# Nanobody Recognition of a Bacterial Response Regulatory Domain

A phenylalanine sits beside two acidic residues near the start of a helix in the target, a bacterial response regulatory domain-containing protein. This helix and the neighbouring strand form the site for a designed nanobody (VHH).

Target sequence: MSVDGKLKILIVEDDEFLSGMYVTKFTLEGFVVNFAGDGEEGLRKAREVQPHLILLDVLLPKRDGFEVLQELKKDASTRSIPVILLTNLSQESDIKKGRELGAEDYLVKAYNIPSEVVAKVKARLGISMSAPHLPA

Starting binder: DVQLVESGGGLVQAGGSLRLSCAASGFTISDTAMYWGRQAPGKGREWVSGILKGGSRTAYASSVKGRFTISRDNAKNTLYLQMNNLKPEDTALYYCAKIDYNEKYTTIYWGQGTQVTVSS

The predicted pose of the binder on its target:
Amino acid sequence: MSVDGKLKILIVEDDEFLSGMYVTKFTLEGFVVNFAGDGEEGLRKAREVQPHLILLDVLLPKRDGFEVLQELKKDASTRSIPVILLTNLSQESDIKKGRELGAEDYLVKAYNIPSEVVAKVKARLGISMSAPHLPA
Amino acid sequence: DVQLVESGGGLVQAGGSLRLSCAASGFTISDTAMYWGRQAPGKGREWVSGILKGGSRTAYASSVKGRFTISRDNAKNTLYLQMNNLKPEDTALYYCAKIDYNEKYTTIYWGQGTQVTVSS
């Protein structure tokens, strides 16, 4: 289940710089982090690692993130893992497709700074490393 | 053995500048992405800046963008963080990091850090 009592995040992202930034940020928050640079590796690691959450880009080499999401939700061993899409695709039809395929949330990179993405992941997992910040 | 040793911290007045160094051994910094992070008193660690192995692509946290500059000297195997127009909220332990992408889990190597204290 968890490693040393820590929650596991799988990041599926082909941009080395962006993936490195999120790997660093989530590790600093106390997560065990796994990385996949394409959709096929993402599927393989989701099955092997059994992460508590997957942060998934749509525009990926080999197999795109909608295909990955569809496969994850078809497979009994991974269908319960929450998947948050994080992508540059911002058309209403793309957002609708992500929801229909079972994404927990759809975050457009242009509208979500990295600290907000981390906060949303922590909120979804409900047992975050710190109490949620509740603005008045 | 991968080792990262930060230096260049100290006490500085608001509006001042410091340059931090991160001397790397056990690997070649030009072959990997490098990062700076910080931990303010009583707070969690915060990602500050990153630089890619292959070039001049850099990124910064919004709180430091325009004031901090990440760079490296490949001949000295050393990473730098130039910090300008420092503010009291920049007070923190600053450390550098390298990520190793292995088959199953990522591994992050951290330095011990160097203290920066900005007086108002």
């Amino acid at each position: 289940m968890s490693v040393d009592g820590k929650l596991k995040i799988l990041i599926v992202e082909d941009d080395e710089f962006l993936s490195g930034m999120y790997v660093t940020k989530f590790t600093l928050e106390g997560f065990v982090v796994n990385f996949a640079g394409d959709g096929e590796e993402g599927l393989r690691k989701a099955r092997e690692v059994q992460p508590h959450l997957i942060l998934l880009d749509v525009l990926l080499p080999k197999r795109d993130g909608f295909e990955v999401l569809q496969e994850l939700k078809k497979d009994a061993s991974t269908r319960s893992i929450p998947v948050i899409l994080l992508t540059n695709l911002s058309q209403e039809s793309d957002i609708k497709k992500g929801r229909e395929l079972g994404a927990e949330d759809y975050l457009v990179k242009a509208y979500n700074i990295p600290s907000e993405v981390v906060a949303k992941v922590k909120a979804r997992l409900g047992i975050s490393m710190s109490a949620p910040h509740l603005p008045a | 053995d991968v080792q990262l040793v930060e230096s260049g911290g100290g006490l500085v007045q608001a509006g001042g500048s410091l340059r931090l160094s991160c001397a790397a051994s056990g690997f070649t910094i030009s072959d990997t992405a490098m990062y700076w992070g910080r931990q303010a008193p009583g707070k969690g660690r915060e990602w500050v800046s990153g630089i890619l192995k292959g070039g001049s692509r850099t990124a910064y946290a919004s709180s430091v963008k325009g004031r901090f500059t990440i760079s490296r000297d490949n001949a000295k195997n050393t990473l730098y963080l130039q910090m300008n127009n420092l503010k009291p909220e920049d007070t923190a332990l600053y450390y550098c990091a390298k990520i190793d992408y292995n088959e199953k889990y990522t591994t992050i190597y951290w330095g011990q850090g160097t203290q920066v204290t900005v007086s108002s």

Every structure and outcome here comes from a computed assessment of the interface, not from measurement. Each variant is built on the best design so far, called the baseline. Numbering is sequential along each chain, and residues belong to the binder unless assigned to the target.

## 1. p.Lys53Phe and p.Arg57Asn

In CDR2, Lys53 grazes target Glu16 and Arg57 forms a salt bridge with target Asp15. Carrying both substitutions, the binder has a weaker predicted interaction than the baseline. No reliable pose emerges. Removing two positive charges beside an acidic patch is the likely cause, though their effects cannot be separated.

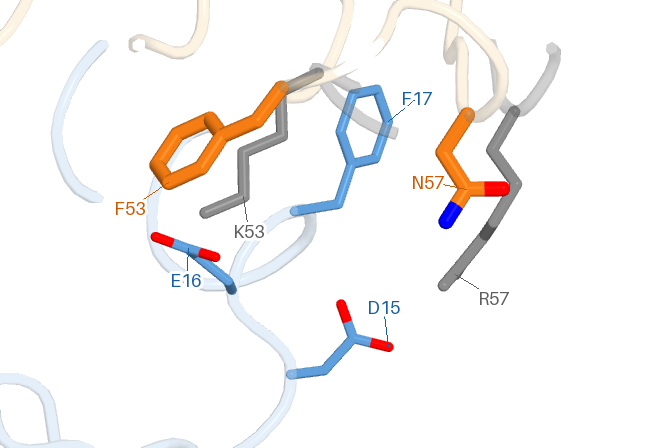
p.Lys53Phe and p.Arg57Asn with target Asp15, Glu16 and Phe17, showing old side chains in gray, new ones in orange and target residues in blue. Dashes in these pictures mark polar contacts in a single prediction; the discussion ignores those that don't recur across predictions.

## 2. p.Lys104Pro

The backbone of Lys104, in CDR3, hydrogen-bonds to target Asn34. The computed effect of proline is unfavorable for binding. The binder's placement becomes uncertain, perhaps because proline, with its restrictive ring and missing amide hydrogen, disturbs the loop along the target strand.

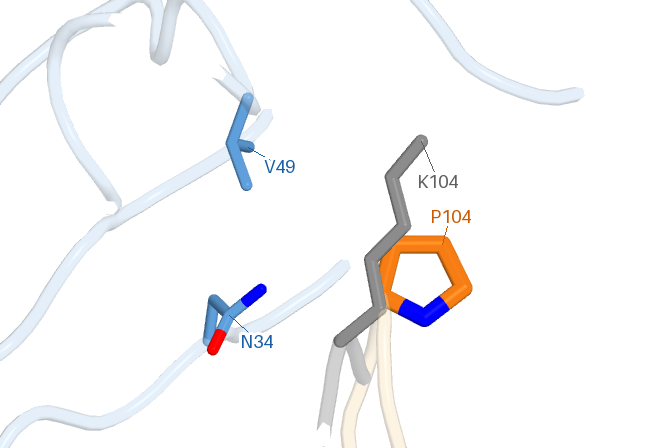
p.Lys104Pro with target Asn34 and Val49.

## 3. p.Ile99Ser

Ile99 of CDR3 rests against target Gly20 and Val23. With serine here, the binder is predicted to be looser than the baseline. No dependable geometry results. Glycine leaves an open spot on the target helix, which a small polar side chain probably covers poorly.

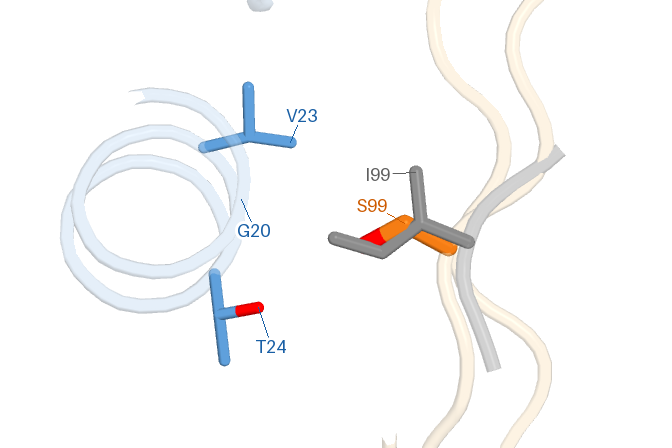
p.Ile99Ser with target Gly20, Val23 and Thr24.

## 4. p.Lys53His

Lys53, only just within reach of target Glu16, now changes alone. The prediction for histidine is a loss of binding. The complex cannot be placed with confidence. Histidine is shorter and mostly neutral, so it may forfeit an electrostatic attraction that needs no close contact.

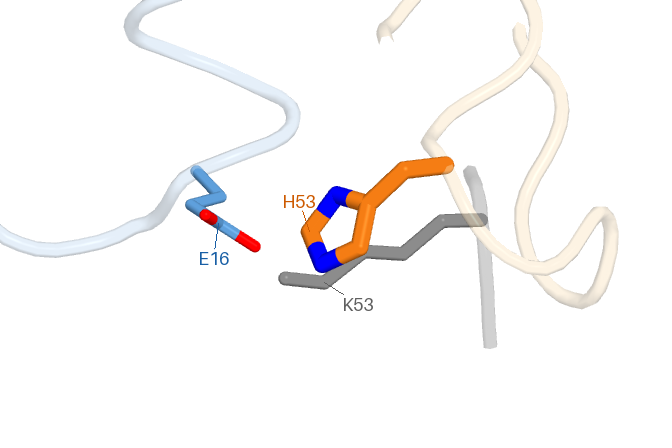
p.Lys53His with target Glu16.

## 5. p.Asn102Asp

Asn102 in CDR3 makes only glancing contact with target Lys45. Once aspartate is in place, the binder is expected to hold the target more loosely. The pose is uncertain, and the contacts do not explain the loss, since an acid might ordinarily suit a nearby lysine.

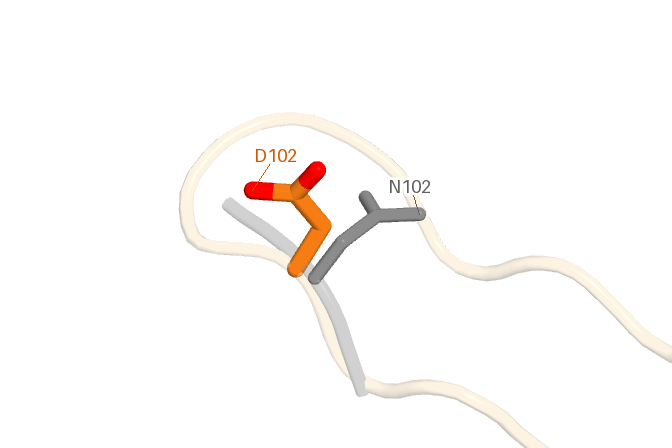
p.Asn102Asp, with no target residue near enough to draw.

## 6. p.Thr106Ala

Thr106 of CDR3 leans on target Val23 and hydrogen-bonds to the backbone of target Val33 through both its hydroxyl and its main chain. Given alanine, the binder is predicted to bind more strongly, and this variant becomes the baseline.

Ala106 retains only the bond between the backbones. The contacts alone do not account for the gain, but a smaller side chain may let the two main chains pair more comfortably.

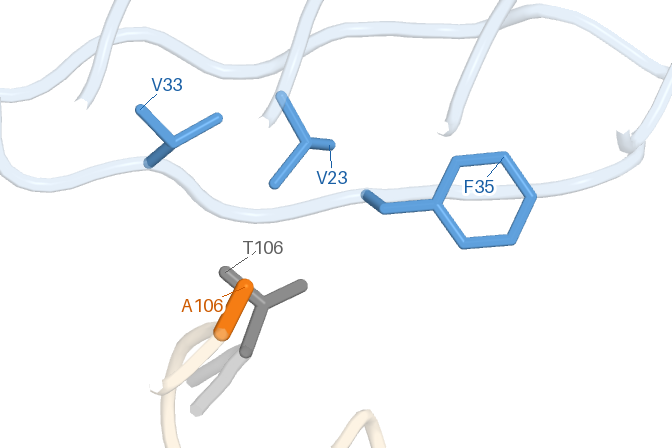
p.Thr106Ala with target Val23, Val33 and Phe35.

## 7. p.Gly50Ser and p.Ile51Val

Gly50 and Ile51 of CDR2 both brush target Phe17. With the pair substituted, the modelled interaction is weaker than that of the baseline. No trustworthy pose is obtained. Serine may crowd the space that glycine leaves, or valine may loosen the loop's support.

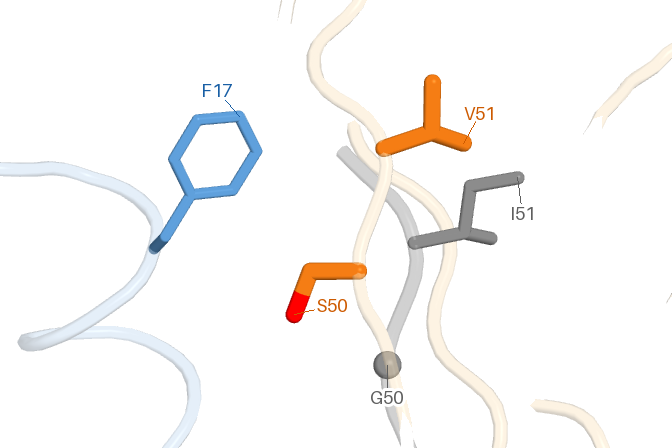
p.Gly50Ser and p.Ile51Val with target Phe17.

## 8. p.Ile108Leu

Ile108 in CDR3 lies against target Thr24 and Thr27. The predicted effect of leucine is roughly neutral, so isoleucine stays. Leu108 meets the same threonines, suggesting that this patch accepts an aliphatic group with either branching pattern.

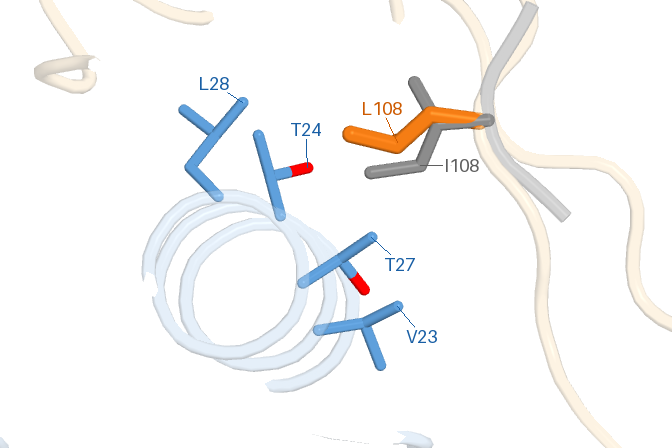
p.Ile108Leu with target Val23, Thr24, Thr27 and Leu28.

## 9. p.Ile51Tyr

Ile51, at the fringe of target Phe17, is replaced by an aromatic residue. The computed binding is looser than the baseline's. The arrangement of the chains is left unclear. This position usually faces into the nanobody fold, so a bulky ring may distort CDR2.

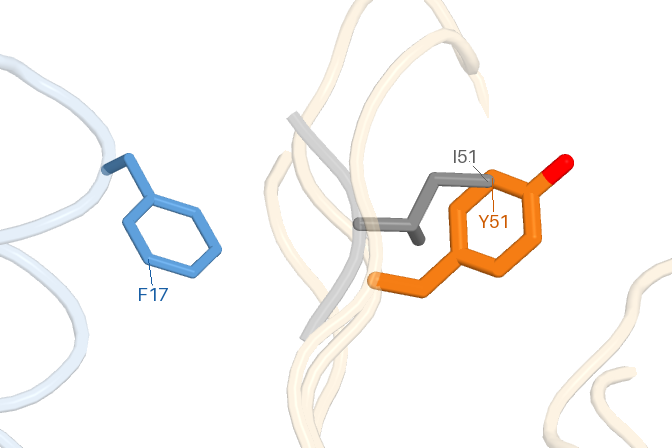
p.Ile51Tyr with target Phe17.

## 10. p.Arg57Leu

Arg57, the salt-bridge partner of target Asp15, changes on its own. The prediction for leucine is a large loss of binding. No credible pose remains. A hydrocarbon side chain cannot pair with a carboxylate, which points to the salt bridge as an important anchor.

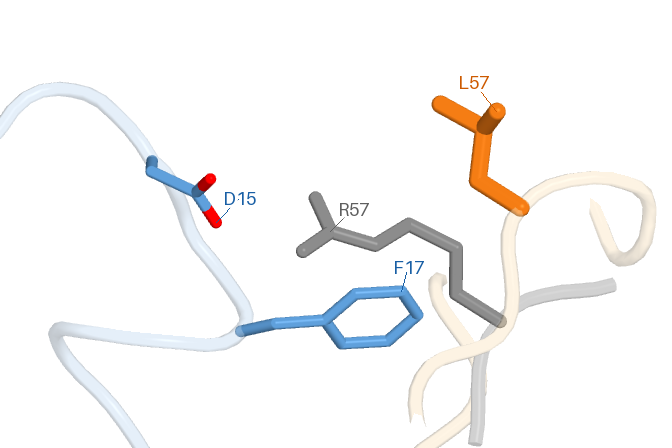
p.Arg57Leu with target Asp15 and Phe17.

## 11. p.Leu52Ser

Leu52 of CDR2 presses against target Glu16 and Phe17. Once serine takes its place, the binder is predicted to bind far more tightly, and the substitution joins p.Thr106Ala in the baseline.

Ser52 still touches target Phe17, and new hydrogen bonds appear in CDR1. The backbone of Ala33 bonds to target Glu16, while Tyr35 reaches the backbone of target Phe17 and Met21. Leucine probably acts as a wedge, whose removal lets the helix settle against the neighbouring loop.

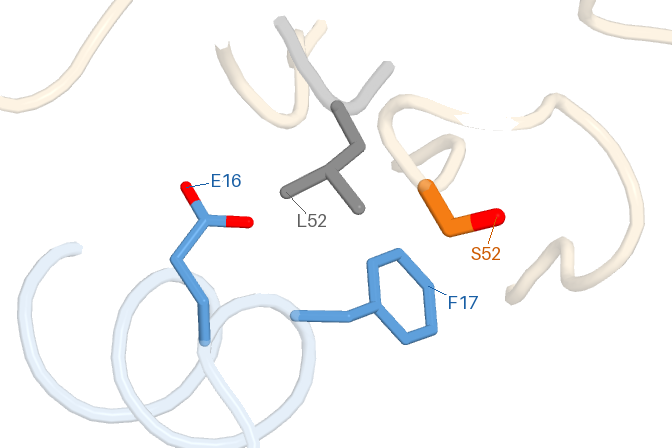
p.Leu52Ser with target Glu16 and Phe17.

## 12. p.Ile108Leu

In the baseline containing Ser52, Ile108 still rests on target Thr24 and Thr27. With leucine, the binder is expected to bind about as strongly, and the baseline is unchanged.

Leu108 additionally reaches target Leu28. Tyr35 moves a hydrogen bond from the backbone of target Phe17 to that of target Gly20 and touches target Thr24, while Lys53 pairs with target Glu16. Ala33 loses its hydrogen bond, and Ala106 loses a contact that this baseline makes with target Val23. The exchanges appear to cancel.

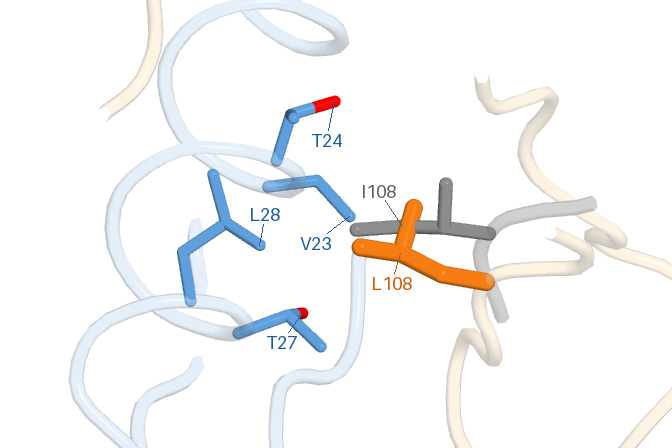
p.Ile108Leu with target Val23, Thr24, Thr27 and Leu28.

## 13. p.Ala33Ile and p.Gly54Asp

Ala33 of CDR1 bonds through its backbone to target Glu16, whereas Gly54 of CDR2 has no lasting target contact. Carrying both substitutions, the binder forms a stronger predicted interaction, and both enter the baseline.

Ile33 lies against target Glu16 and Phe17, and Lys53 gains a salt bridge to that glutamate. Tyr35 gives up its hydrogen bonds to the helix backbone and its packing with target Met21. Added nonpolar coverage plausibly helps. Asp54 makes no steady contact but could influence the loop's shape, so neither substitution earns sole credit.

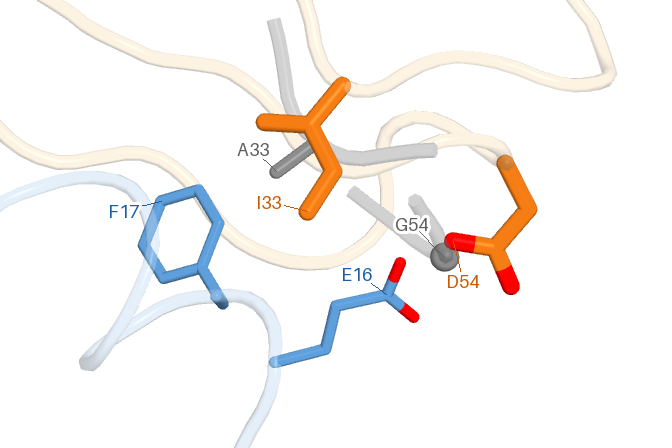
p.Ala33Ile and p.Gly54Asp with target Glu16 and Phe17.

## 14. p.Lys53Tyr and p.Ala106Leu

Lys53 now forms an ion pair with target Glu16, and Ala106 pairs backbone to backbone with target Val33. The computed effect of replacing both is strongly unfavorable.

The binder shifts on the target. Tyr53 scarcely reaches the glutamate, and Leu106 trades the backbone bond for contact with target Val23. Lys104, Tyr105 and Ile108 release target Asn34, Val32 and Thr24, respectively. New contacts, from Tyr35 to the backbone of target Met21 and from Tyr95 to target Leu28, do not compensate. Lost charge and crowding at the strand may both contribute.

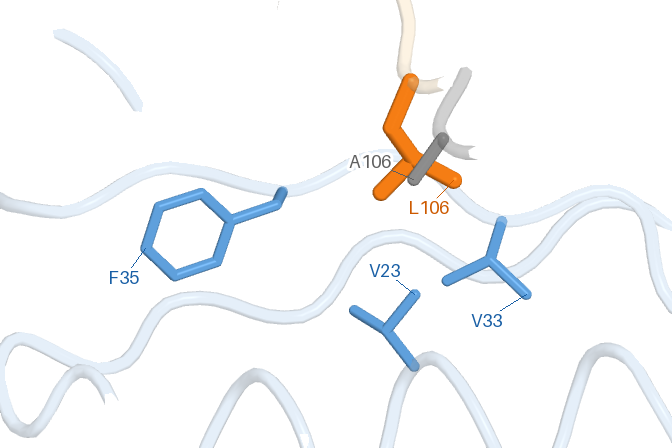
p.Ala106Leu with target Val23, Val33 and Phe35.

## 15. p.Arg57Tyr

In this baseline, Arg57 both pairs with target Asp15 and lies against target Phe17. The prediction for tyrosine is a large loss of binding. Tyr57 keeps the phenylalanine contact but not the salt bridge, suggesting that packing cannot stand in for charge.

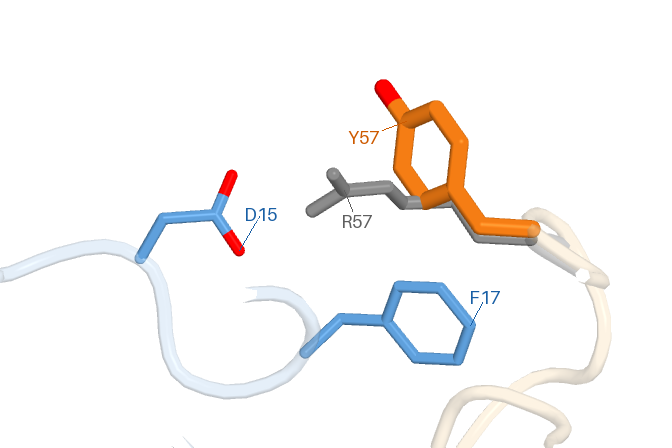
p.Arg57Tyr with target Asp15 and Phe17.

## 16. p.Arg57Lys and p.Tyr105Trp

Arg57 engages target Asp15 and Phe17, while Tyr105 of CDR3 covers target Val32. Once both are replaced, the binder is predicted to bind much as before, and neither change is kept.

Lys57 preserves the salt bridge and the packing. Trp105 spreads across target Val3, Lys8, Val32, Val33, Asn34 and Val49, and framework Glu46 touches target Pro135. Lysine seems an adequate cation and the broader contact brings no evident benefit, although opposing effects could be hidden.

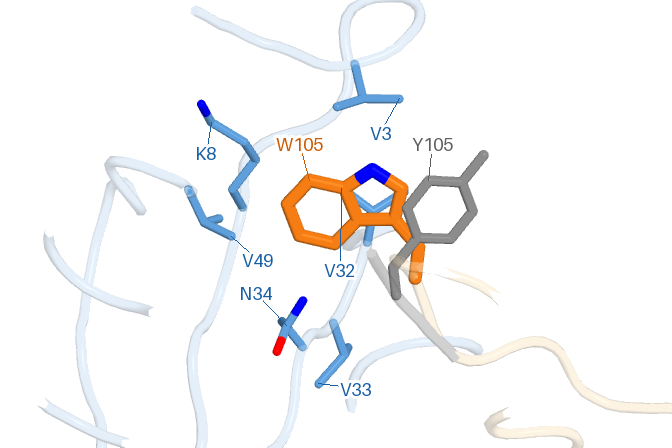
p.Tyr105Trp with target Val3, Lys8, Val32, Val33, Asn34 and Val49.

## 17. p.Lys53Glu and p.Arg57Ser

Lys53 and Arg57 form salt bridges with target Glu16 and Asp15, respectively. With these substitutions, the binder is expected to bind far less strongly. No reliable complex emerges. Neither new residue can pair with an acid, and Glu53 probably adds repulsion.

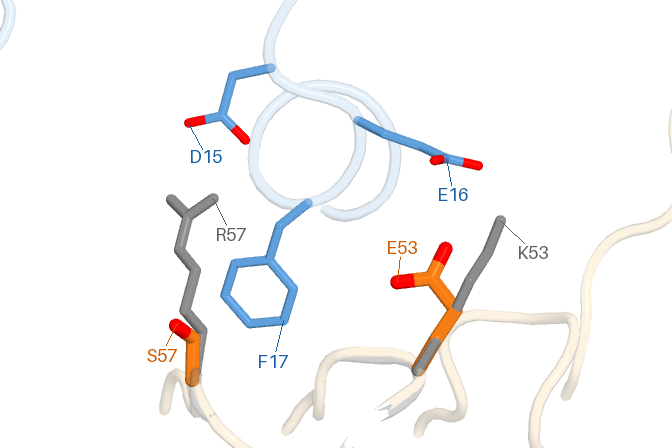
p.Lys53Glu and p.Arg57Ser laid onto the earlier design's pose, with target Asp15, Glu16 and Phe17.

## 18. p.Arg57Gly and p.Tyr105Gly

Glycine replaces Arg57, which meets target Asp15 and Phe17, and Tyr105, which meets target Val32. The modelled interaction is far weaker than that of the baseline.

Gly57 merely skims the phenylalanine, and the backbone bond to target Asn34 passes from Lys104 to Gly105. The missing salt bridge fits the other losses at position 57, though removing the aromatic ring may add to the cost.

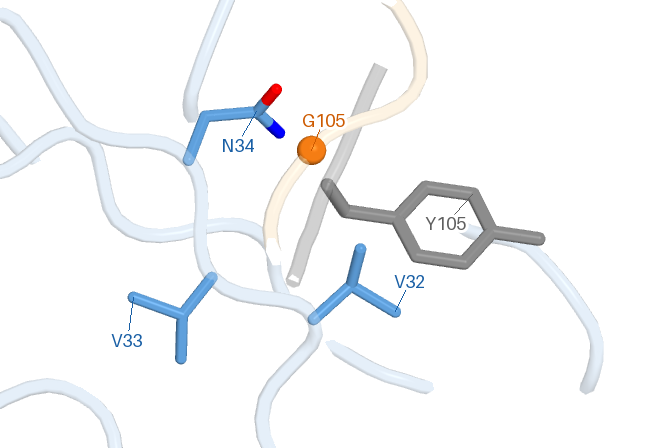
p.Tyr105Gly with target Val32, Val33 and Asn34.

## What the target asks of a binder

The best design is variant 13, which combines p.Ala33Ile, p.Leu52Ser, p.Gly54Asp and p.Thr106Ala. Its interface is confidently modelled, and its predicted binding is far better than the starting binder's.

Final binder: DVQLVESGGGLVQAGGSLRLSCAASGFTISDTIMYWGRQAPGKGREWVSGISKDGSRTAYASSVKGRFTISRDNAKNTLYLQMNNLKPEDTALYYCAKIDYNEKYATIYWGQGTQVTVSS

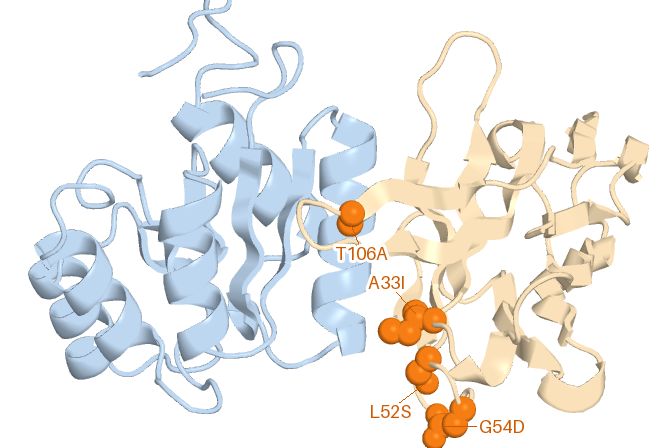
The whole final complex, with the target pale blue, the binder pale orange and side chains that differ from the start as orange spheres.

The predictions favor positive charge opposite target Asp15 and Glu16: arginine, or possibly lysine, at binder position 57, and lysine at 53. Around target Phe17, they prefer a small serine to leucine at 52, and support Ile33 in combination with Asp54.

Along the helix, the favored design offers nonpolar and aromatic surface. Ile99 covers target Gly20 and Val23 with Tyr35 alongside, and either isoleucine or leucine at 108 suits target Thr24 and Thr27. In the framework, which is not varied, Trp47 meets target Met21, Thr24 and Lys25, while Arg45 and Trp110 meet target Leu28.

At the strand, the predictions favor a small Ala106 paired with the backbone of target Val33. It is accompanied by the backbone bond from Lys104 to target Asn34 and by aromatic residues at 101 and 105, over target Phe35 and Val32.

They disfavor neutral or acidic replacements at 53 and 57, serine at 99, aspartate at 102, proline at 104 and tyrosine at 51. On the evidence of paired substitutions only, they also caution against bulk at 106 and against Ser50 with Val51.